Minibinder design against ribonuclease VapC

The target is ribonuclease VapC.

Target sequence: MKYVVDANIILSGLIADSMTRRLLVELEDGLLTPAYVYDEIGAYTEMVSEKAGLSPVGVEELIELLFERIDVVPRPVVLDSLQEAARIMRNTDPDDAVYLAAAIERDAHLWSDDSDYDEQDAVPVARTDDIVERFEQQISEL

Starting minibinder: LSLAEVRTRKSNKQDFISKVKELIKALAADPGDETKEQAAADIATLEKVVENEAKLVAAYEKLEKKLEAEAQ

The predicted pose of the binder on its target:
């Protein structure tokens, strides 16, 4: 599987040593995120450092570790499906169209806990609970 | 982040904004199979995408100025 992850999932993994962080590092499936997310995290590393209780160097190292696992979807690729995604995701958070466009272009599932995607059927959606179940299946097959 | 990388990331965002604005203009001129109200809703979403991207440009401008000051 390939999963486009939203910023809230990535931030959750950056802020705490949690199940979400473990999933981001250890899930066998491919992980993707739009370039917008990578750039947003890069612009606000001081805020992440404060919330995580890590030094700035420690935050930078964790970001680089996660993004070794997470492939960045370039803006030109997002643009190719942005109008279609905007049509599908009317009256929601504007970032929803960006995530959906990336998922369409990569033939990927969405990994999000946001109910905004409940009304669309362009791509399958997995909640964190679904990803936990998948991960538990993967480690039981070792 | 290096100053060169900050400037590249800022430029990529500006290019994206320009292209989304072209998309908005094209949709306003020809909604295709959509109603006028549907096209307006799509445009509103794309305008908010532009707005959010512009906020990142501003954040990278602040970072650029910080790095330029540190290099002096």
């Amino acid at each position: 599987m390939k999963y486009v992850v939203d910023a809230n999932i990535i931030l959750s993994g950056l802020i705490a040593d949690s199940m979400t962080r473990r999933l981001l590092v250890e899930l066998e499936d491919g992980l993707l995120t739009p370039a917008y997310v990578y750039d947003e995290i890069g612009a606000y590393t001081e805020m992440v450092s404060e919330k995580a209780g890590l030094s700035p160097v420690g935050v930078e190292e964790l970001i680089e570790l996660l993004f070794e696992r997470i492939d960045v979807v370039p803006r030109p690729v997002v643009l190719d499906s942005l109008q279609e995604a905007a049509r599908i995701m009317r009256n929601t958070d504007p970032d929803d169209a960006v995530y959906l466009a990336a998922a369409i272009e990569r033939d990927a599932h969405l990994w999000s806990d946001d109910s905004d995607y409940d009304e669309q059927d362009a791509v399958p959606v997995a909640r964190t609970d679904d990803i936990v179940e998948r991960f538990e299946q993967q480690i039981s097959e070792l | 982040l290096s100053l060169a990388e900050v400037r590249t990331r800022k430029s990529n965002k500006q290019d994206f904004i320009s292209k989304v604005k072209e998309l908005i203009k094209a949709l306003a001129a020809d909604p295709g199979d959509e109603t006028k109200e549907q096209a307006a809703a799509d445009i509103a979403t794309l305008e908010k995408v532009v707005e959010n991207e512009a906020k990142l440009v501003a954040a990278y401008e602040k970072l650029e100025k910080k790095l330029e000051a540190e290099a002096q």

All structures and binding outcomes here are predictions, with no experimental measurement behind them.

The first mutant combines R9Y and V20R in binder helix 1, and is a large predicted loss against the starting design, the initial reference. R9 originally lies against target Y38 and forms a salt bridge with target D39, while V20 touches target L82. Tyrosine gives up that charge pair, and arginine brings a charge to a hydrophobic contact. Either could be responsible, and the mutant cannot be placed reliably on the target.

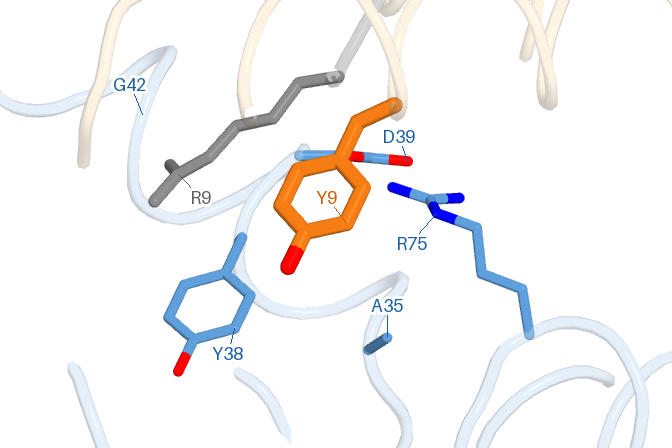
R9Y near target Y38, D39 and R75, with the old side chain in gray, the new one in orange and target residues in blue. In every panel, a dashed line is a polar contact in that particular model; the description keeps to bonds found in a majority of the models.

With F16V, the modelled interface deteriorates sharply. In the reference, this helix 1 ring rests on target R75, L79 and L82. Valine is also hydrophobic, but probably too short to cover the same patch, and no dependable binding arrangement emerges.

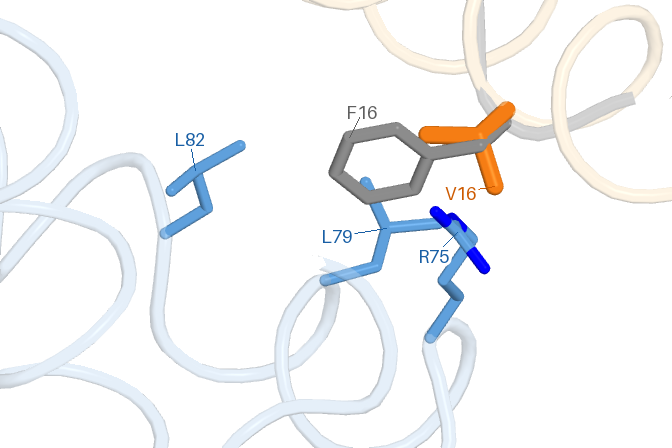
F16V laid onto the earlier design's pose, with target R75, L79 and L82.

L23A in helix 1 and L46F in helix 2 together leave the prediction about level. The binder sits differently, however. L23 gives up target Q83, and its replacement only grazes target E61. Position 46 moves from target L82 and A86 to G58, E61, L62 and L65. This says little about how either substitution suits the original site, and neither is kept.

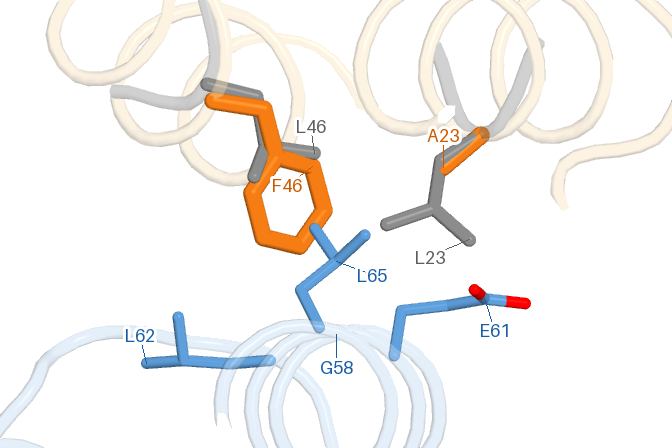
L46F and L23A, with the old binder laid onto the new pose beside target G58, E61, L62 and L65.

The helix 2 pair Q38E and Y60F comes out ahead in the prediction. Binder E38 lies against target R90 as the glutamine did, and its negative charge may suit that basic neighborhood, although no salt bridge appears. Binder F60 stays on target D39 but loses the tyrosine's hydrogen bond to that residue's backbone, along with the contact to target A43. Binder L56 now also reaches D39. The credit cannot be divided, and both substitutions enter the reference.

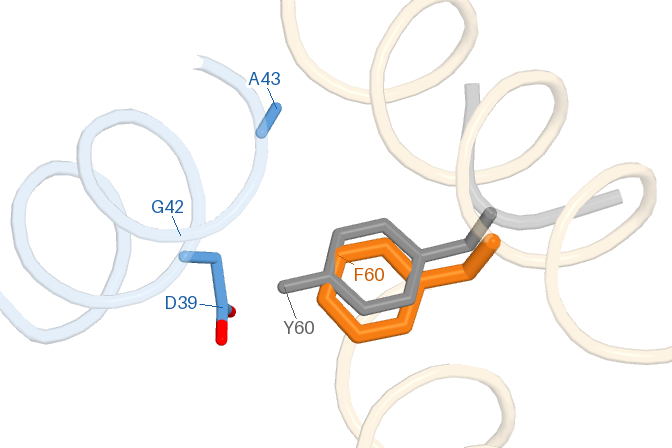
Y60F beside target D39, G42 and A43.

E38W is computed to be unfavorable. The tryptophan spans target R87 and R90, where glutamate touched only R90. Around it, binder E34 and D42 lose their salt bridges to R90 and binder A41 loses touch with it. D42 pairs with R87 instead, and binder L27 reaches target Q83. The bulky ring seems to disturb the charge network more than these additions repay.

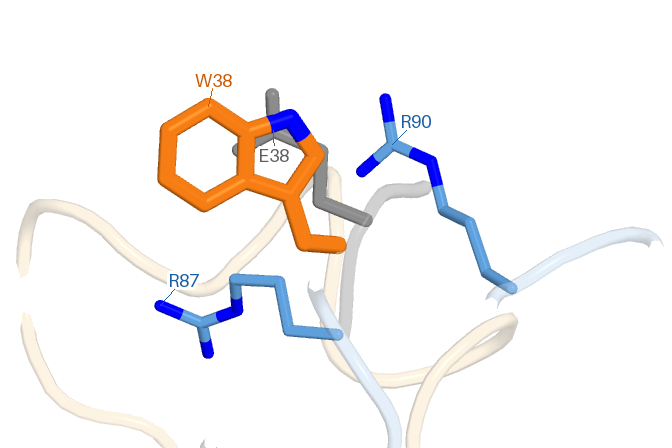
E38W with target R87 and R90.

The E53A mutant is predicted to bind much more weakly. The helix 2 glutamate forms a salt bridge with target R75, whereas alanine merely brushes target Y36. Binder R9 and K13 also lose their salt bridges to target D39, and new contacts from binder L1 and R9 do not compensate. E53 probably helps hold this part of the interface in register.

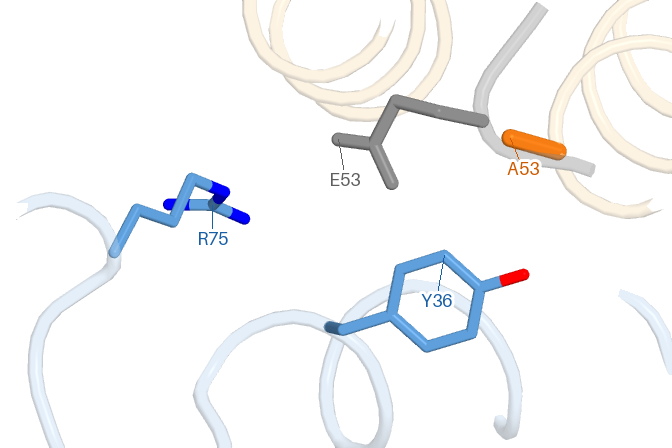
E53A with target Y36 and R75.

L23M gives a predicted gain and is carried forward. In the current reference, this helix 1 leucine hardly reaches target Q83, but methionine settles against it. The longer, flexible side chain plausibly closes a small gap without adding a charge.

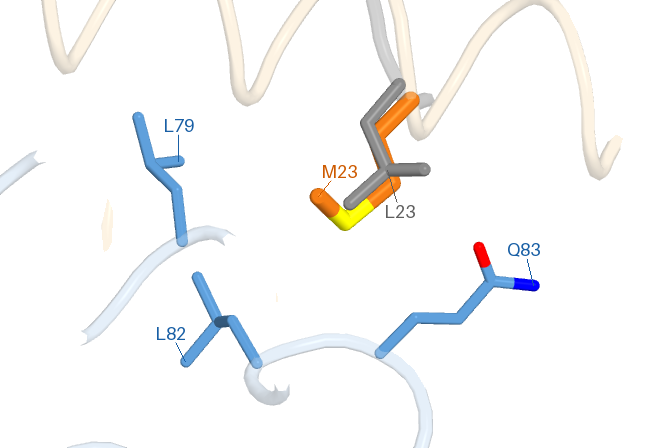
L23M beside target L79, L82 and Q83.

V20M with L56E falls far behind in the prediction. The reference has V20 on target L82, and L56, in helix 2, on target Y36 and D39. Glutamate at 56 could be repelled by the acidic D39 and E40 of the target, while methionine could crowd L82. Both remain guesses, since the mutant has no trustworthy pose.

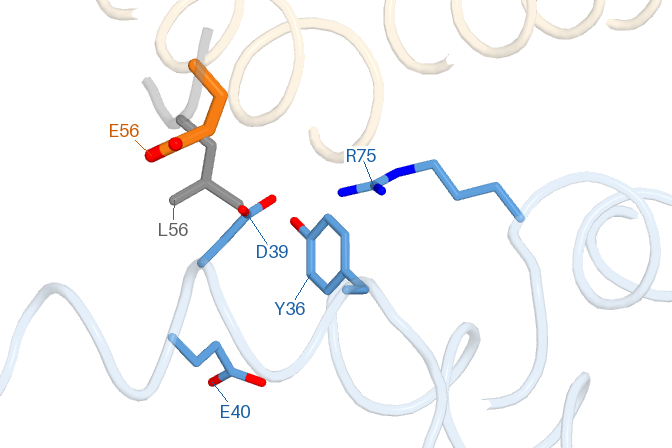
L56E with target Y36, D39, E40 and R75.

T45F, in helix 2, is a predicted loss. Threonine touches target A86 and P94, and phenylalanine extends this to M89, R90, T92, D93 and A97. Yet binder E38 and A41 come away from R90, and binder V49 from target V98, though binder D33 gains a salt bridge to target R87. The rigid ring may win its own contacts by displacing its neighbors.

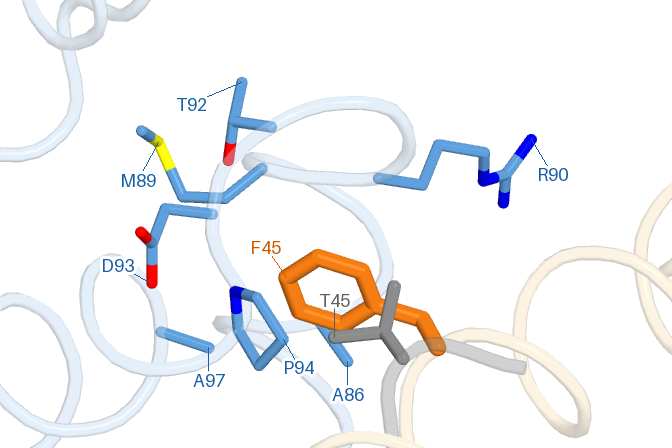
T45F among target A86, M89, R90, T92, D93, P94 and A97.

D42R is computed to be strongly unfavorable. The helix 2 aspartate lies against target R87 and pairs with target R90. Arginine touches target A86 and R87, but gives up the salt bridge and puts a positive charge next to R87. Repulsion in place of attraction is the likely cause.

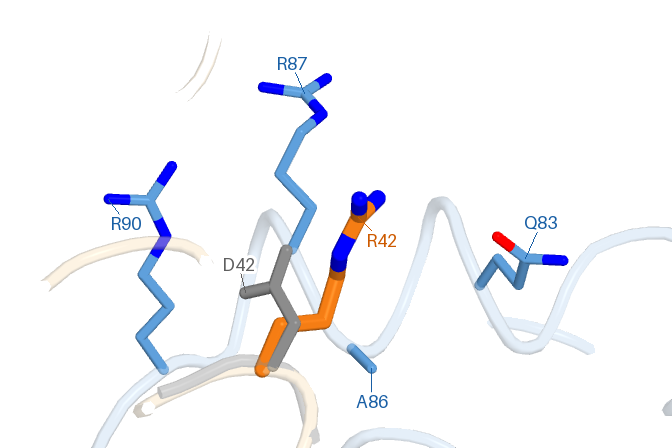
D42R with target Q83, A86, R87 and R90.

S18A makes no appreciable difference to the prediction. Neither serine nor alanine at this helix 1 position keeps a lasting contact with the target, so the hydroxyl appears to matter little. The reference retains serine.

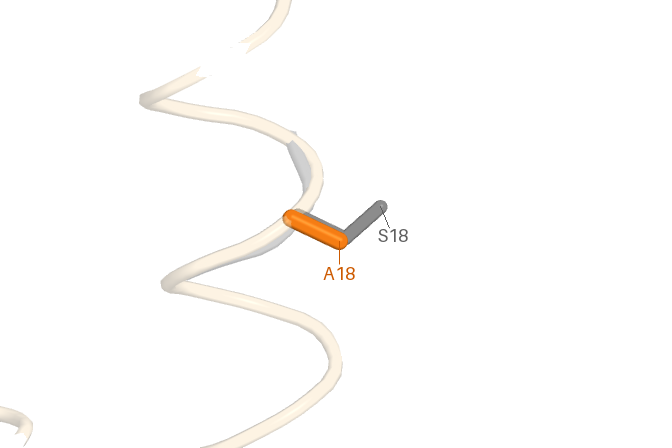
S18A, with no target residue near enough to be drawn.

With K13I, the modelled interface improves. The helix 1 lysine forms a salt bridge with target D39, but also sits close to the like-charged target R75. Isoleucine keeps only the packing against R75. Binder R9 adds a hydrogen bond to target Y38 and closer contact with D39, and binder L1 reaches target G42. Relief of the repulsion may outweigh the lost bridge, particularly as R9 still pairs with D39. I13 joins the reference.

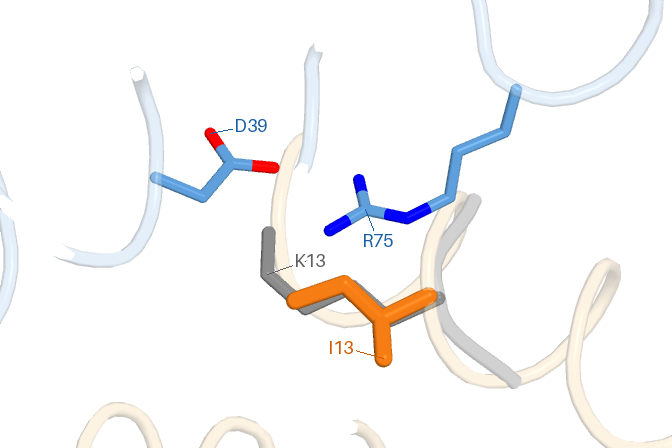
K13I with target D39 and R75.

K19N leaves predicted binding essentially unchanged and is not adopted. Lysine and asparagine at this helix 1 position both rest on target L79, which suggests that the contact needs neither a positive charge nor a long side chain.

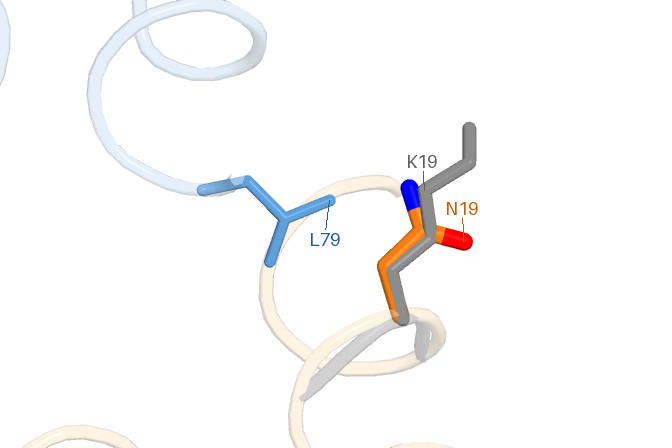
K19N next to target L79.

Combining E53K and L56R produces a large predicted loss. Both new side chains form salt bridges with target E40 and D95, but position 53 no longer pairs with target R75, and position 56 leaves target Y36 and D39. Binder R9 also loses its bridge to D39, while binder I13 and N52 slip off R75 and Y36, respectively. The new charge pairs apparently cannot replace the old arrangement, though the share of each substitution is unknown.

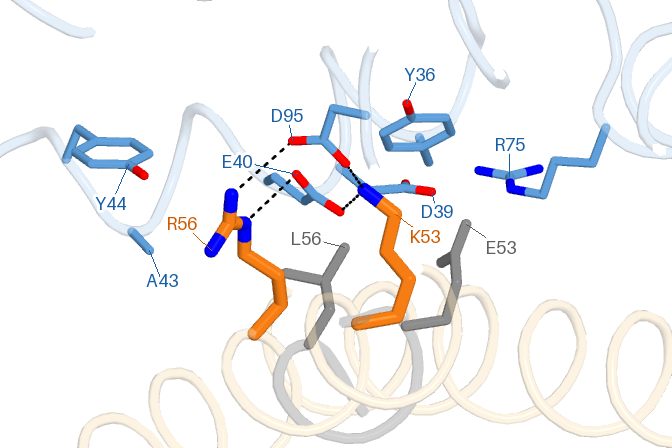
L56R and E53K with target Y36, D39, E40, R75 and D95.

T45M is about neutral in the prediction, so threonine stays. Methionine keeps the contact with target A86 and adds M89, T92 and P94. Its flexibility may spare the neighboring contacts that phenylalanine disrupted, but neither larger residue turns extra coverage into a predicted benefit.

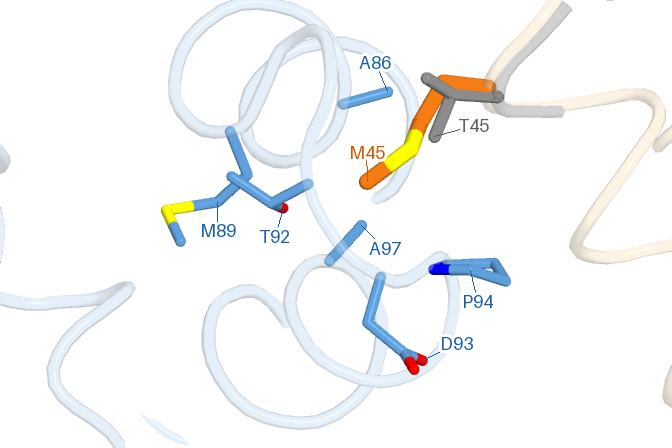
T45M among target A86, M89, T92, D93, P94 and A97.

The I13L and E38G mutant comes out behind in the prediction. Leucine lies against target R75 much as isoleucine does. Glycine trades side-chain packing on target R90 for a backbone hydrogen bond to it. Losing the acidic side chain, or loosening helix 2 with a glycine, could explain the result, but a cost from leucine's different shape is not excluded.

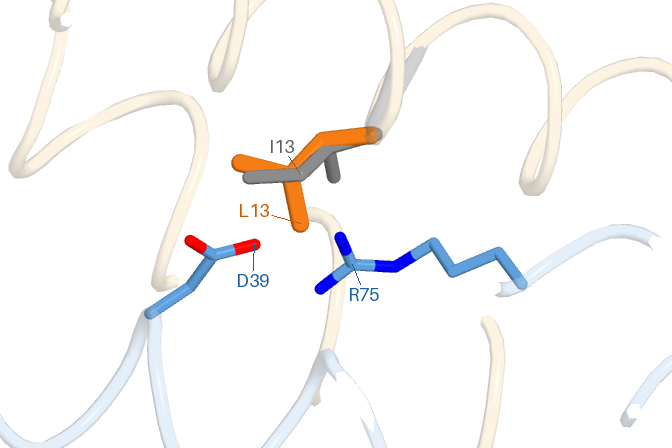
I13L with target D39 and R75.

With R9A and E38M, the modelled interface deteriorates severely. Alanine abandons all of the arginine's interactions with target Y38 and D39, whereas methionine still lies on target R90. Binder E53 ends up near the like-charged D39, and binder L46 and V49 lose target A86 and P94, respectively. The contacts point toward R9A as the main cause, although it is not tested alone.

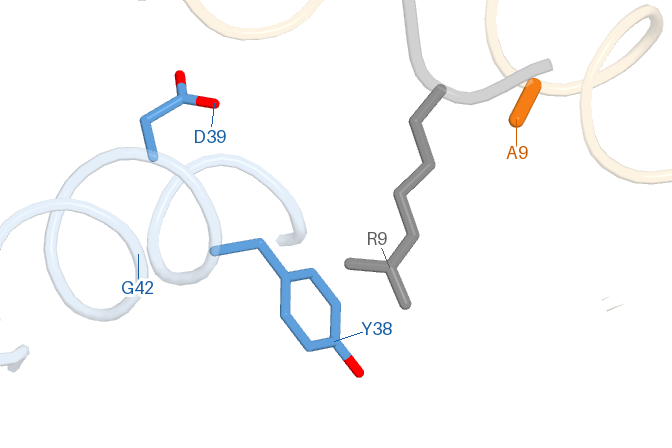
R9A with target Y38, D39 and G42.

N52Q together with L56A, both in helix 2, is predicted to bind more weakly. Glutamine preserves the asparagine's packing on target Y36 and hydrogen bond to target D95, and adds a hydrogen bond to Y36. Alanine loses the leucine's hold on target Y36, D39 and E40, and binder E53 also leaves Y36. The missing bulk at 56 is the likelier explanation.

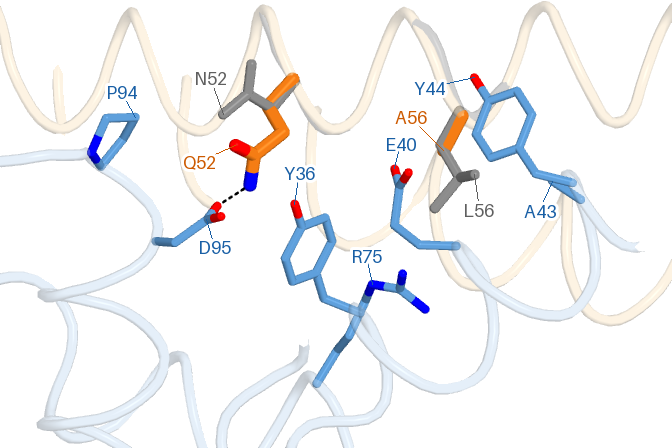
N52Q and L56A with target Y36, E40, A43, Y44, R75 and D95.

E53R is computed to be highly unfavorable. Arginine still touches target Y36, but forms its salt bridge with target D95 instead of R75. Binder I13 and N52 again come off R75 and Y36, respectively. Alanine, lysine and arginine at 53 all accompany large predicted losses, which suggests that the pairing with R75 matters specifically.

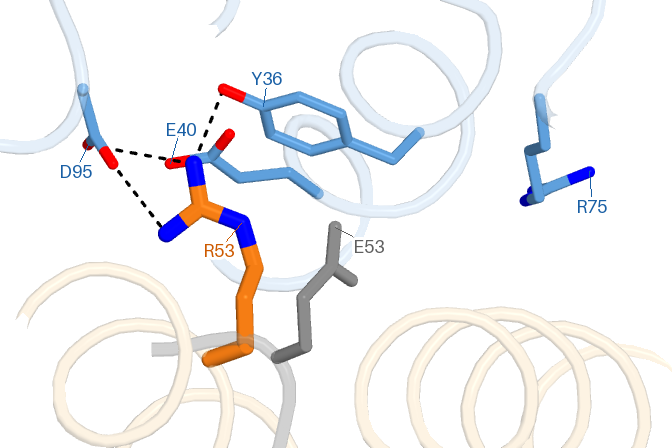
E53R with target Y36, E40, R75 and D95.

The best design overall carries K13I, L23M, Q38E and Y60F. It comes out far ahead of the starting design in the prediction, and its interface is modelled with confidence.

Final minibinder: LSLAEVRTRKSNIQDFISKVKEMIKALAADPGDETKEEAAADIATLEKVVENEAKLVAAFEKLEKKLEAEAQ

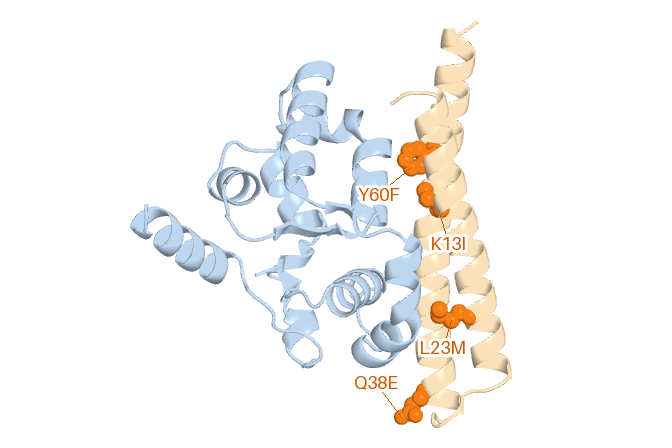
The final complex, with the target in pale blue, the binder in pale orange and the side chains that differ from the start as orange spheres.

Against this target, the predictions favor a hydrophobic center flanked by well-placed charges. Binder F16, V20, M23 and L46 cover the target surface around L79, L82, Q83 and A86, with the clearest support for a large ring at 16 and methionine at 23. Binder position 13 does better with isoleucine than lysine beside target R75. Acidic side chains are favored at binder 53, facing R75, and at 42, facing target R87 and R90 alongside binder E34 and E38. Arginine at 9, on target Y38 and D39, and leucine at 56, on target Y36, D39 and E40, also look worth keeping, though that evidence comes only from paired substitutions, as does the support for E38 and F60.

The predictions disfavor positive charge at binder 42 or 53, cutting back the side chain at 16 or 53, and bulky aromatic rings at 38 or 45. Binder positions 18 and 19 tolerate the substitutions tried. Added contacts or salt bridges bring no predicted gain here when they displace the ones that seat the binder.